Reading nanobody substitutions against a response regulatory domain

The target is a response regulatory domain-containing protein from Desulfarculaceae.

Target sequence: MTQPLILLVEDDEDIAALYGDVLTGEGMELVLCRSREQARNWLHRTQRRPDLVVLDVRLPDGNGLDLCCELGNMGLGQPHQPVLILSAHGDPRMPILCKQAGASEFMDKMEGLDKLLHNVHKLLP

Starting nanobody, numbered sequentially along the chain: QVQLVESGGGLVQAGDSLRLSCAASGRGVPPNFSAWFRQAPGKEREFVAAITLLGGSTYYADSVRGRFTISKDNAKNTVNLRMNSLKSEDTAIYYCAASEIFSGRNFPNPENINYWGQGTQVTVSS

Folding the sequences together gives this model.
């Protein structure tokens, strides 16, 4: 049985380690990318699409929502790519921006690990 | 796109120390963990040591525990294996390995090895 594969796009090493520990502790496999460009390169090359993308809005090479839009456009008759957006700010426009980008759900990183796991389990097939 | 290059191999005497280095280059996703494997003549390639790039957890085969130390240098993008108290049984080609997929604290799922180096010879004479 193949374990769920999560693509985590996060440049903060401490957050990546914390989320990585929690997700792999739940029996998931993880690929970490620290930028939009790294994520694009992996997605282009991979033979195994991720079951969920967990994507930080703030990345060193720009806004993660742009990548979220790109994922929606990459479909070739396949189901859309589930995407969970991570935000560090209580931006009141985030729900609208995430919906426009085609995200499946969003959360504030300050909401904690229980919320992360809830959203991940909700979005995994 | 990621290339792994080993260095530091050579001929030494039993009891000596060696330090192997593995440099990663090229474009792509940085590996989520790195490992060393070795292969003696006529034997299967075997796991030696691994280190996760998140958290820096290390893992060792029983045959090398206490003698070998794996470490990483994030600034140089290298992974090093310090081999102390070498024995003739350590004679092998040592391969650097790396994986983009991380599936837990324990090494390993061998299916997850994405990249292999060309290997460096370590020979330990009596």
């Amino acid at each position: 049985m193949t374990q769920p594969l999560i693509l985590l796009v996060e440049d903060d090493e401490d957050i990546a380690a914390l989320y990585g520990d929690v997700l792999t502790g739940e029996g998931m496999e993880l690929v970490l990318c620290r930028s939009r460009e790294q994520a694009r390169n992996w997605l282009h090359r991979t033979q195994r699409r991720p079951d969920l993308v967990v994507l930080d809005v703030r990345l060193p090479d720009g806004n993660g929502l742009d990548l979220c839009c790109e994922l929606g456009n990459m479909g070739l008759g396949q189901p859309h790519q589930p995407v969970l957006i991570l935000s560090a700010h209580g931006d009141p426009r985030m729900p609208i921006l995430c919906k426009q980008a085609g995200a499946s759900e969003f959360m504030d990183k300050m909401e904690g690990l229980d919320k992360l796991l809830h959203n991940v389990h909700k979005l995994l097939p | 796109q990621v290339q792994l290059v080993e260095s530091g191999g050579g001929l030494v005497q039993a009891g000596d120390s060696l330090r192997l280095s593995c440099a990663a280059s090229g474009r792509g996703v940085p590996p989520n963990f790195s490992a060393w494997f070795r292969q003696a003549p006529g034997k299967e390639r075997e796991f030696v040591a691994a280190i996760t790039l998140l958290g820096g957890s290390t893992y060792y085969a029983d045959s090398v525990r206490g003698r070998f130390t794996i470490s990483k240098d994030n600034a140089k993008n290298t992974v090093n294996l310090r081999m102390n108290s070498l024995k003739s049984e350590d004679t092998a080609i040592y391969y650097c390995a790396a994986s983009e997929i991380f599936s837990g604290r324990n090494f390993p799922n061998p299916e997850n090895i994405n990249y292999w180096g060309q290997g460096t010879q370590v020979t330990v004479s009596s």

Every structure and binding effect described here is a computational prediction, with no measurement behind it.

What happens with isoleucine in place of the nanobody's Asn32 in CDR1 and threonine in place of Glu100 in CDR3? The starting design, the first parent, has no reliable placement on the target, so neither residue has known partners. The variant is inferior by the score and is dropped. It cannot be placed reliably either, so no contacts explain the result.

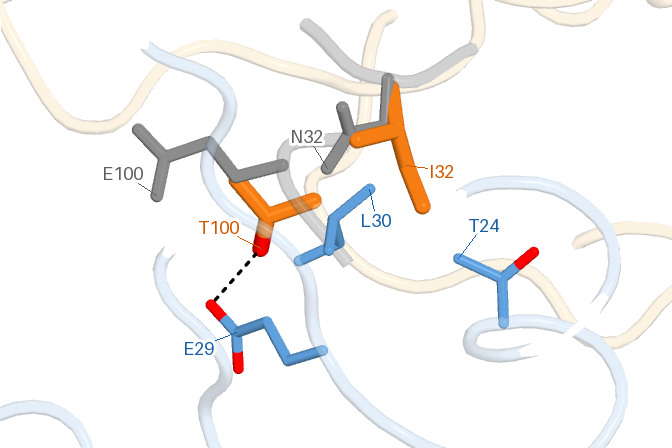
Positions 32 and 100 are overlaid near target Thr24, Glu29 and Leu30, with old side chains gray, new ones orange and target residues blue. In every panel, a dashed line is a polar contact in that particular model; the text goes by what most predictions agree on, which may be fewer bonds.

How does the same parent respond to glutamine in place of Ile101 and asparagine in place of Tyr115, both in CDR3 and without known partners? Predicted binding is worse, and the parent stays. Two bulky side chains have become polar amides, but the binding mode remains too uncertain to suggest a cause.

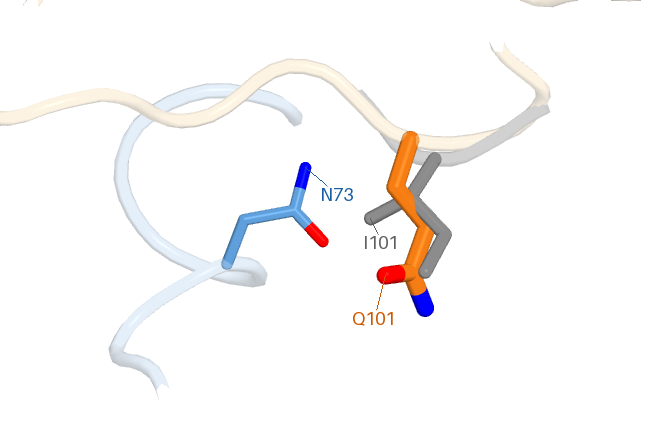
Glutamine in place of Ile101 is overlaid near target Asn73.

What about aspartate in place of Gly28 in CDR1 and asparagine in place of Thr52 in CDR2, again with no known contacts? This design is superior by the score and becomes the parent. It can now be placed on the target, with Asp28 grazing target Arg45 and Asn52 making no lasting contact. An acid may suit that basic neighbor, but so faint a touch explains little.

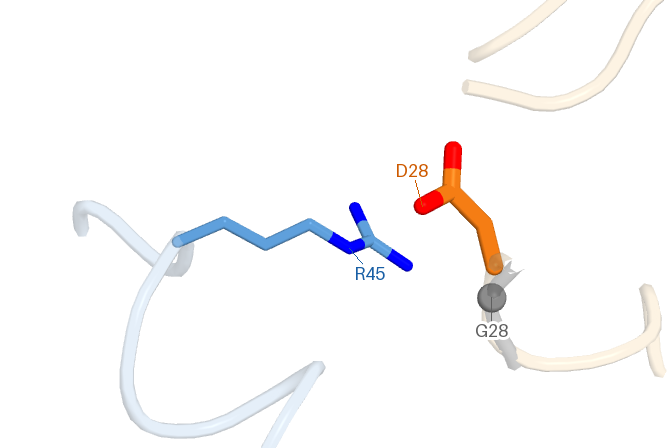
Aspartate in place of Gly28 is shown with target Arg45.

Does it matter if CDR3 has glutamate in place of Arg105 and lysine in place of Tyr115? Arg105 has no regular partner, and Tyr115 only brushes target Arg45. The score is essentially unchanged, so the parent is kept. Neither new residue engages the target, which suggests that these positions contribute little direct contact.

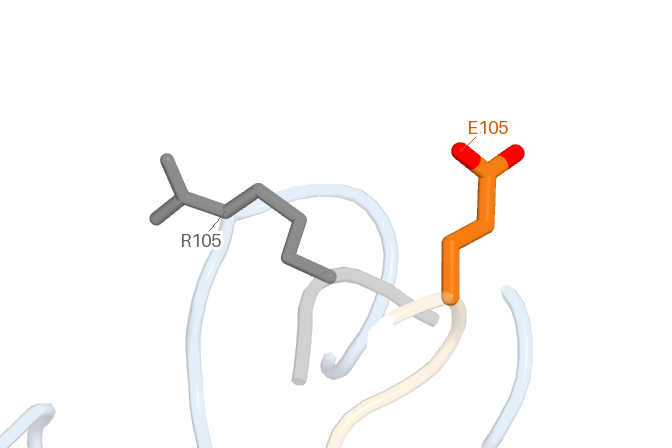
Glutamate in place of Arg105 appears in an overlay, with no target residue close enough to draw.

What follows from threonine in place of Phe33 in CDR1 and valine in place of Glu100? Phe33 has no lasting contact, while Glu100 hydrogen-bonds to target Trp42 and forms a salt bridge with target Arg45. The variant is predicted to bind better and is carried forward. Thr33 stays out of contact, and Val100 lightly touches target Leu30, Val31, Leu32 and Trp42. The binder's Pro31 now rests on target Leu32 and Arg34, while its Val29 leaves target Cys33. This largely hydrophobic patch may favor a nonpolar group over a charge, though Thr33 could also contribute by reshaping CDR1.

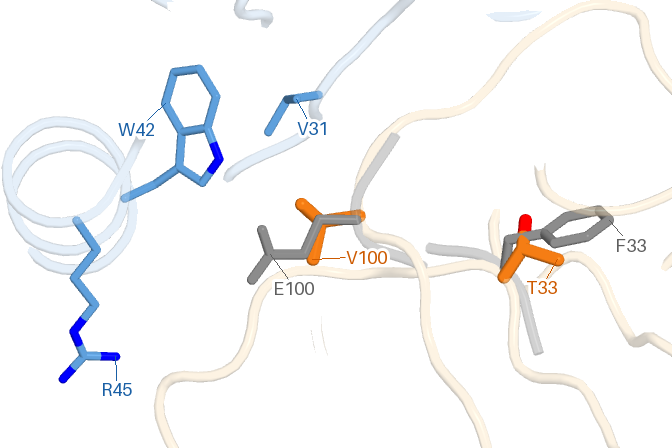
Valine in place of Glu100 and threonine in place of Phe33 are shown with target Val31, Trp42 and Arg45.

What is the effect of tyrosine in place of Leu54 in CDR2 and leucine in place of Ile101? Leu54 lies against Ala16 and Ala17 on a target helix, and Ile101 against Glu29 on a target strand. The design is inferior by the score and is set aside. Leu101 keeps that partner, but the nanobody shifts, and Tyr54 sits on target Leu32 and Arg34, which the binder's Pro31 loses. The binder's Val29 gains target Asn41 and Trp42, and its Asn32 bonds to the backbone of target Leu32. The ring may be too large for the spot beside the alanines.

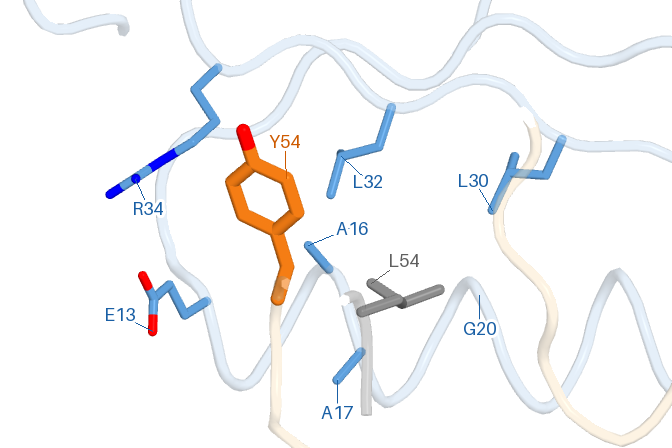
Tyrosine in place of Leu54 is shown with target Ala16, Ala17, Leu32 and Arg34.

How does the nanobody fare with arginine in place of Asp28 and lysine in place of Asn112 in CDR3? Asp28 hydrogen-bonds to target Asn41 in this parent, and Asn112 just reaches target Glu29. It is predicted to bind far worse, and neither substitution is kept. The variant has no dependable binding mode. Lost polar contacts are a possible cause, but the two positions cannot be separated.

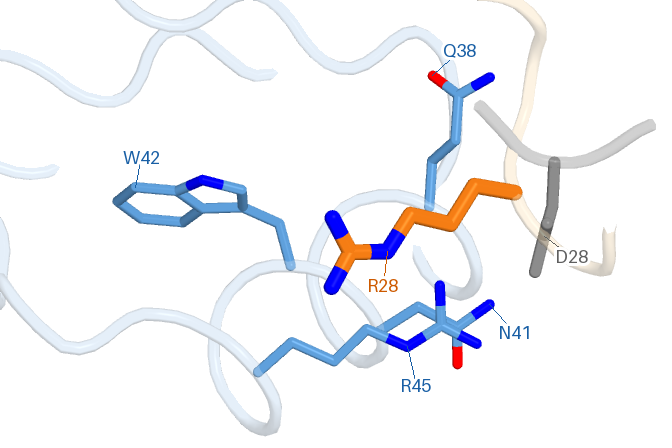
Arginine in place of Asp28 is overlaid near target Gln38, Asn41, Trp42 and Arg45.

What comes of leucine in place of Gly55 in CDR2, with valine in place of Gly104 and serine in place of Pro108 in CDR3? Of the three, only Gly104 touches the target, faintly, at Thr24. By the score the variant is far inferior, and the parent stands. Leu55 settles on target Ala17 and Asp21, while Val104 and Ser108 make no lasting contact. The nanobody shifts: its Asn32 takes over target Leu32 and Arg34 from its Pro31, and its Leu54 loses target Ala16. Glycine and proline strongly influence backbone shape, so CDR3 may be distorted.

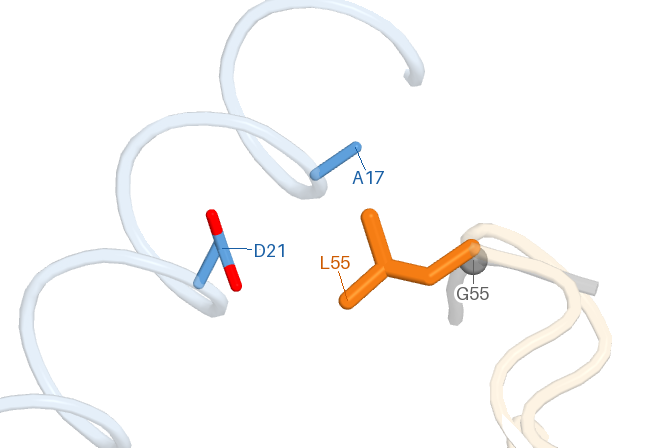
Leucine in place of Gly55 is shown with target Ala17 and Asp21.

What if leucine in place of Gly55 comes instead with phenylalanine in place of Val29 in CDR1 and alanine in place of Phe107 in CDR3? The backbone of Val29 hydrogen-bonds to target Gln38, and the other two have no regular partners. Predicted binding is better, making this the new parent. Leu55 again covers target Ala17 and Asp21, Phe29 skims target Gln38, and Ala107 stays clear. Added packing against the helix is a plausible benefit, though not an isolated one, and the previous loss probably came from leucine's companions.

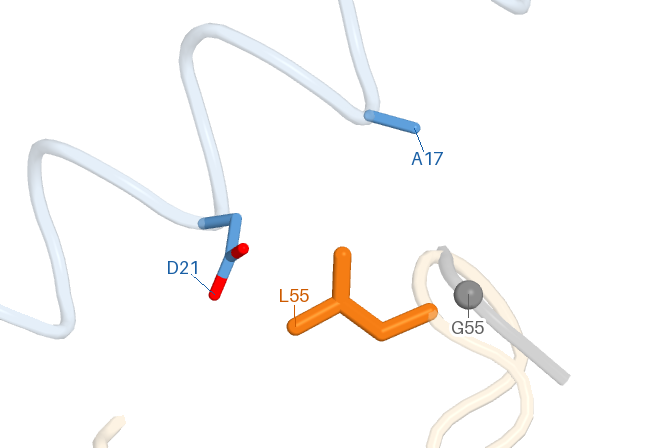
Leucine in place of Gly55 is drawn beside target Ala17 and Asp21.

What results from leucine in place of Pro30 in CDR1, phenylalanine in place of Leu55 and aspartate in place of Ile101? Pro30 grazes target Leu32 and Gln38, Leu55 rests on target Ala17 and Asp21, and Ile101 lies on target Glu29 and Val31. The combination is predicted to bind far worse and is discarded. It can no longer be placed with confidence. Aspartate would remove nonpolar packing and bring an acid beside target Glu29, although lost proline rigidity or the bulkier ring could also be responsible.

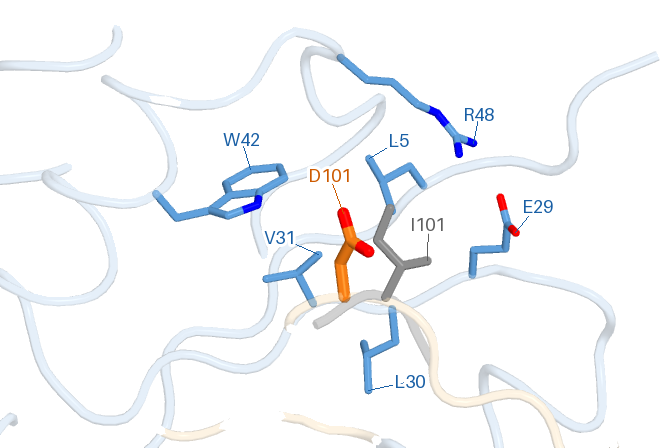
Aspartate in place of Ile101 is overlaid near target Leu5, Glu29, Val31 and Arg48.

How do alanine in place of Leu54 and lysine in place of Arg105 compare with the parent? Leu54 leans on target Ala16 and Ala17, while Arg105 has no steady partner. The variant is far inferior by the score, so both are dropped. Ala54 only brushes target Leu32 and Arg34, and Lys105 target Gly25. The binder's Pro31 loses its packing as its Asn32 bonds to the backbone of target Leu32. Since position 105 tolerated even a charge reversal earlier, the likelier cause is that alanine is too short to fill the space against the helix.

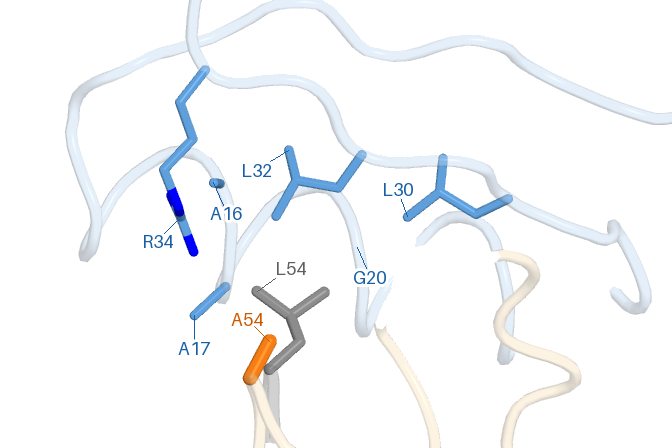
Alanine in place of Leu54 is shown with target Ala16, Ala17, Leu32 and Arg34.

What changes with isoleucine in place of Arg27 in CDR1 and serine in place of Asn112? Arg27 has no lasting contact, and Asn112 now hydrogen-bonds to target Glu29. Predicted binding is much worse, and the parent remains. Neither new residue holds the target, and the binder's Phe29 gains target Trp42 while its Pro31 leaves target Leu32 and Arg34. Both replacements of Asn112 have accompanied large losses, so its amide may have a useful reach, though neither was tested alone.

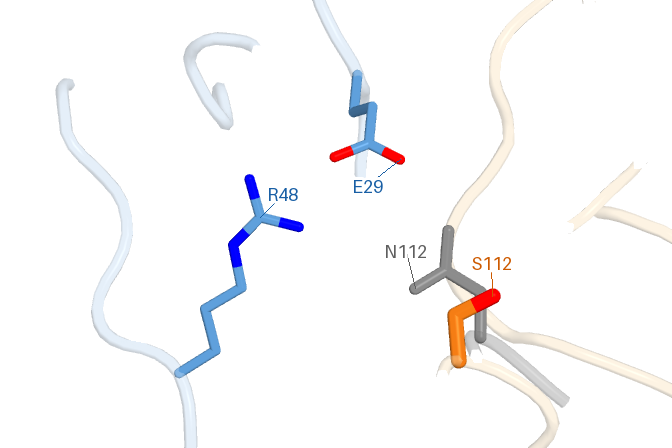
Serine in place of Asn112 is shown with target Glu29 and Arg48.

Where do isoleucine in place of Pro31 and aspartate in place of Asn114 in CDR3 lead? Pro31 sits against target Leu32 and Arg34, and Asn114 has no regular partner. The design is superior by the score and replaces the parent. Neither new residue makes a steady contact, but the backbones of the binder's Arg27 and Asp28 gain hydrogen bonds to target Gln38 and Asn41, respectively. Removing the proline may let CDR1 settle along this helix, even though Asp28 comes close to the like charge of target Glu37.

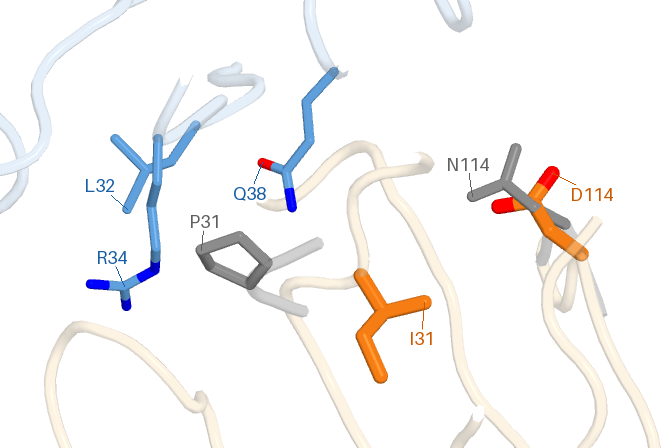
Isoleucine in place of Pro31 and aspartate in place of Asn114 are shown with target Leu32, Arg34 and Gln38.

What should be expected from serine in place of Pro108 and alanine in place of Glu111, two CDR3 residues without lasting target contacts? The variant is predicted to bind far worse and goes no further. The new residues also stay off the target, so contacts offer no explanation. An effect on the loop's own shape is possible.

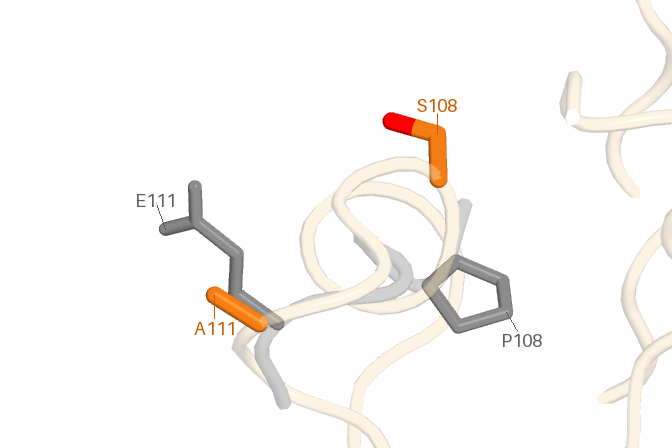
Serine in place of Pro108 and alanine in place of Glu111 are shown, with no target residue near enough to draw.

And if serine in place of Pro108 is paired with glycine in place of Leu53, a CDR2 residue that likewise has no steady partner? The score marks it as far inferior, leaving the parent in place. Gly53 grazes target Arg34 and Ser108 remains out of contact, while the binder's Pro30 loses target Gln38 and its Val100 loses target Trp42. Every variant with Ser108 has fallen sharply, suggesting that the proline supports CDR3, though other substitutions were always present.

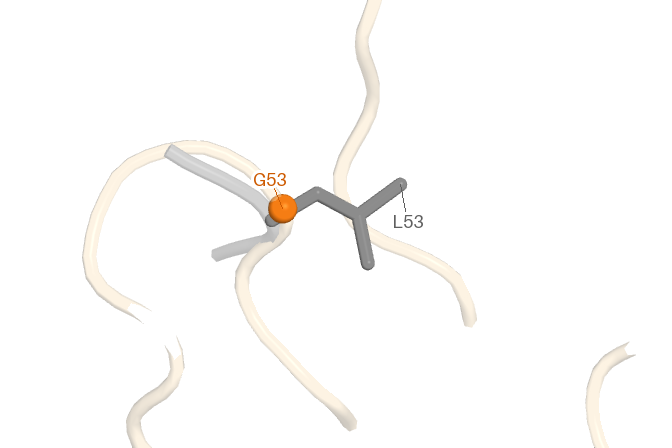
Glycine in place of Leu53 is shown, with no target residue close enough to draw.

What do valine in place of Leu54 and alanine in place of Gly104 bring? Leu54 contacts target Ala16, Ala17 and Leu32, and Gly104 brushes target Thr24. The pair is predicted to bind better and is carried forward. Val54 keeps target Ala16 and Leu32, and Ala104 retains the light touch. Alongside the tyrosine and alanine trials, this suggests that position 54 suits a medium aliphatic side chain, although Ala104 may share the credit.

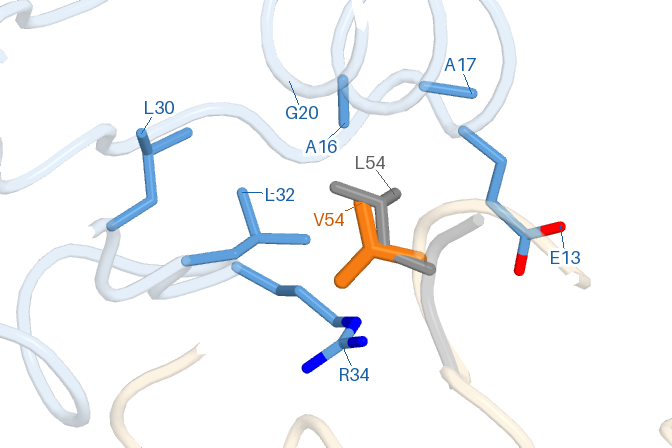
Valine in place of Leu54 is shown with target Ala16, Ala17, Leu30 and Leu32.

How does the design respond to serine in place of Arg27 and lysine in place of Asp28? Their backbones bond to target Gln38 and Asn41, and Asp28 lies against the similarly charged target Glu37. Predicted binding is about the same, and the parent is retained. Both backbone bonds persist, and Lys28 forms a salt bridge with target Glu37. Exposed charge pairs often gain little over solvation by water, so the backbone may matter more here. Positive charge at 28 is therefore unlikely by itself to explain the earlier loss with arginine.

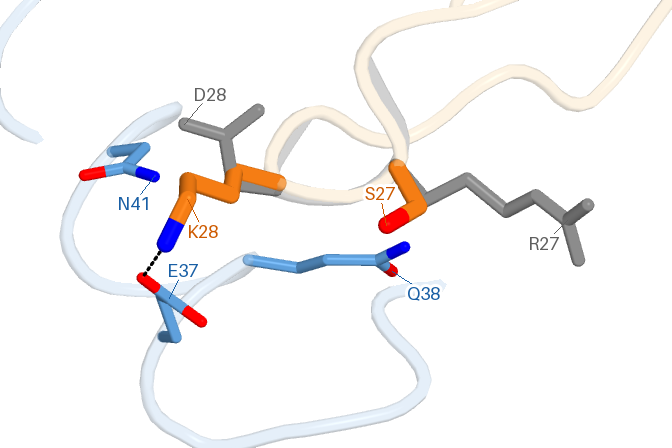
Serine in place of Arg27 and lysine in place of Asp28 are shown with target Glu37, Gln38 and Asn41.

The best design overall is that retained parent, which is far superior to the start by the score and has a confidently modelled interface. It carries the substitutions Asp28, Phe29, Ile31, Thr33, Asn52, Val54, Leu55, Val100, Ala104, Ala107 and Asp114.

Final sequence: QVQLVESGGGLVQAGDSLRLSCAASGRDFPINTSAWFRQAPGKEREFVAAINLVLGSTYYADSVRGRFTISKDNAKNTVNLRMNSLKSEDTAIYYCAASVIFSARNAPNPENIDYWGQGTQVTVSS

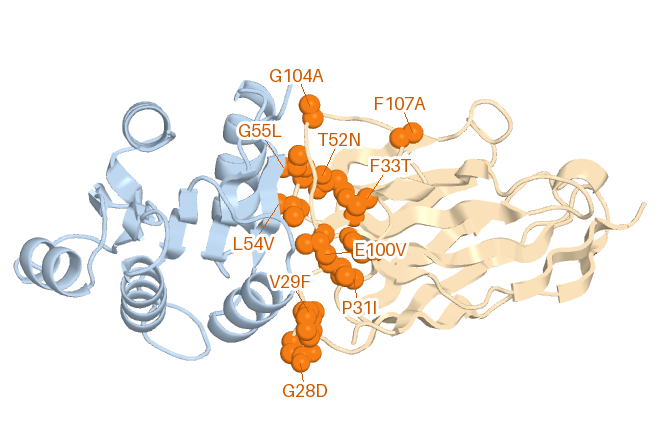
The whole final complex shows the target in pale blue, the binder in pale orange and side chains that differ from the start as orange spheres.

Against this target, the predictions favor nonpolar packing supported by backbone hydrogen bonds. In CDR3, they favor branched hydrophobic residues, with Val100 on target Val31 and Trp42 and Ile101 on target Leu5, Glu29 and Val31. The unvaried Phe102 covers target Thr24 and Leu30 and bonds backbone to backbone with the latter. In CDR2, they favor medium aliphatic side chains, with Val54 on target Ala16 and Leu32 and Leu55 on target Ala17, Gly20 and Asp21.

CDR1 holds target Gln38, Asn41 and Arg34 through the backbones of residues 27, 28 and 31, so its shape appears more important than its charge. Its Phe29 lies on target Asn41 and Arg45, its Pro30 on target Cys33, Gln38 and Trp42, and its polar Asn32 bonds to target Arg34 and the backbone of target Leu32.

The predictions argue against aromatic rings at 54 or 55, alanine at 54, polar residues at 101, and replacing Asn112 or Pro108, even though the proline makes no steady contact. Because substitutions always came in groups, each of these preferences remains an inference.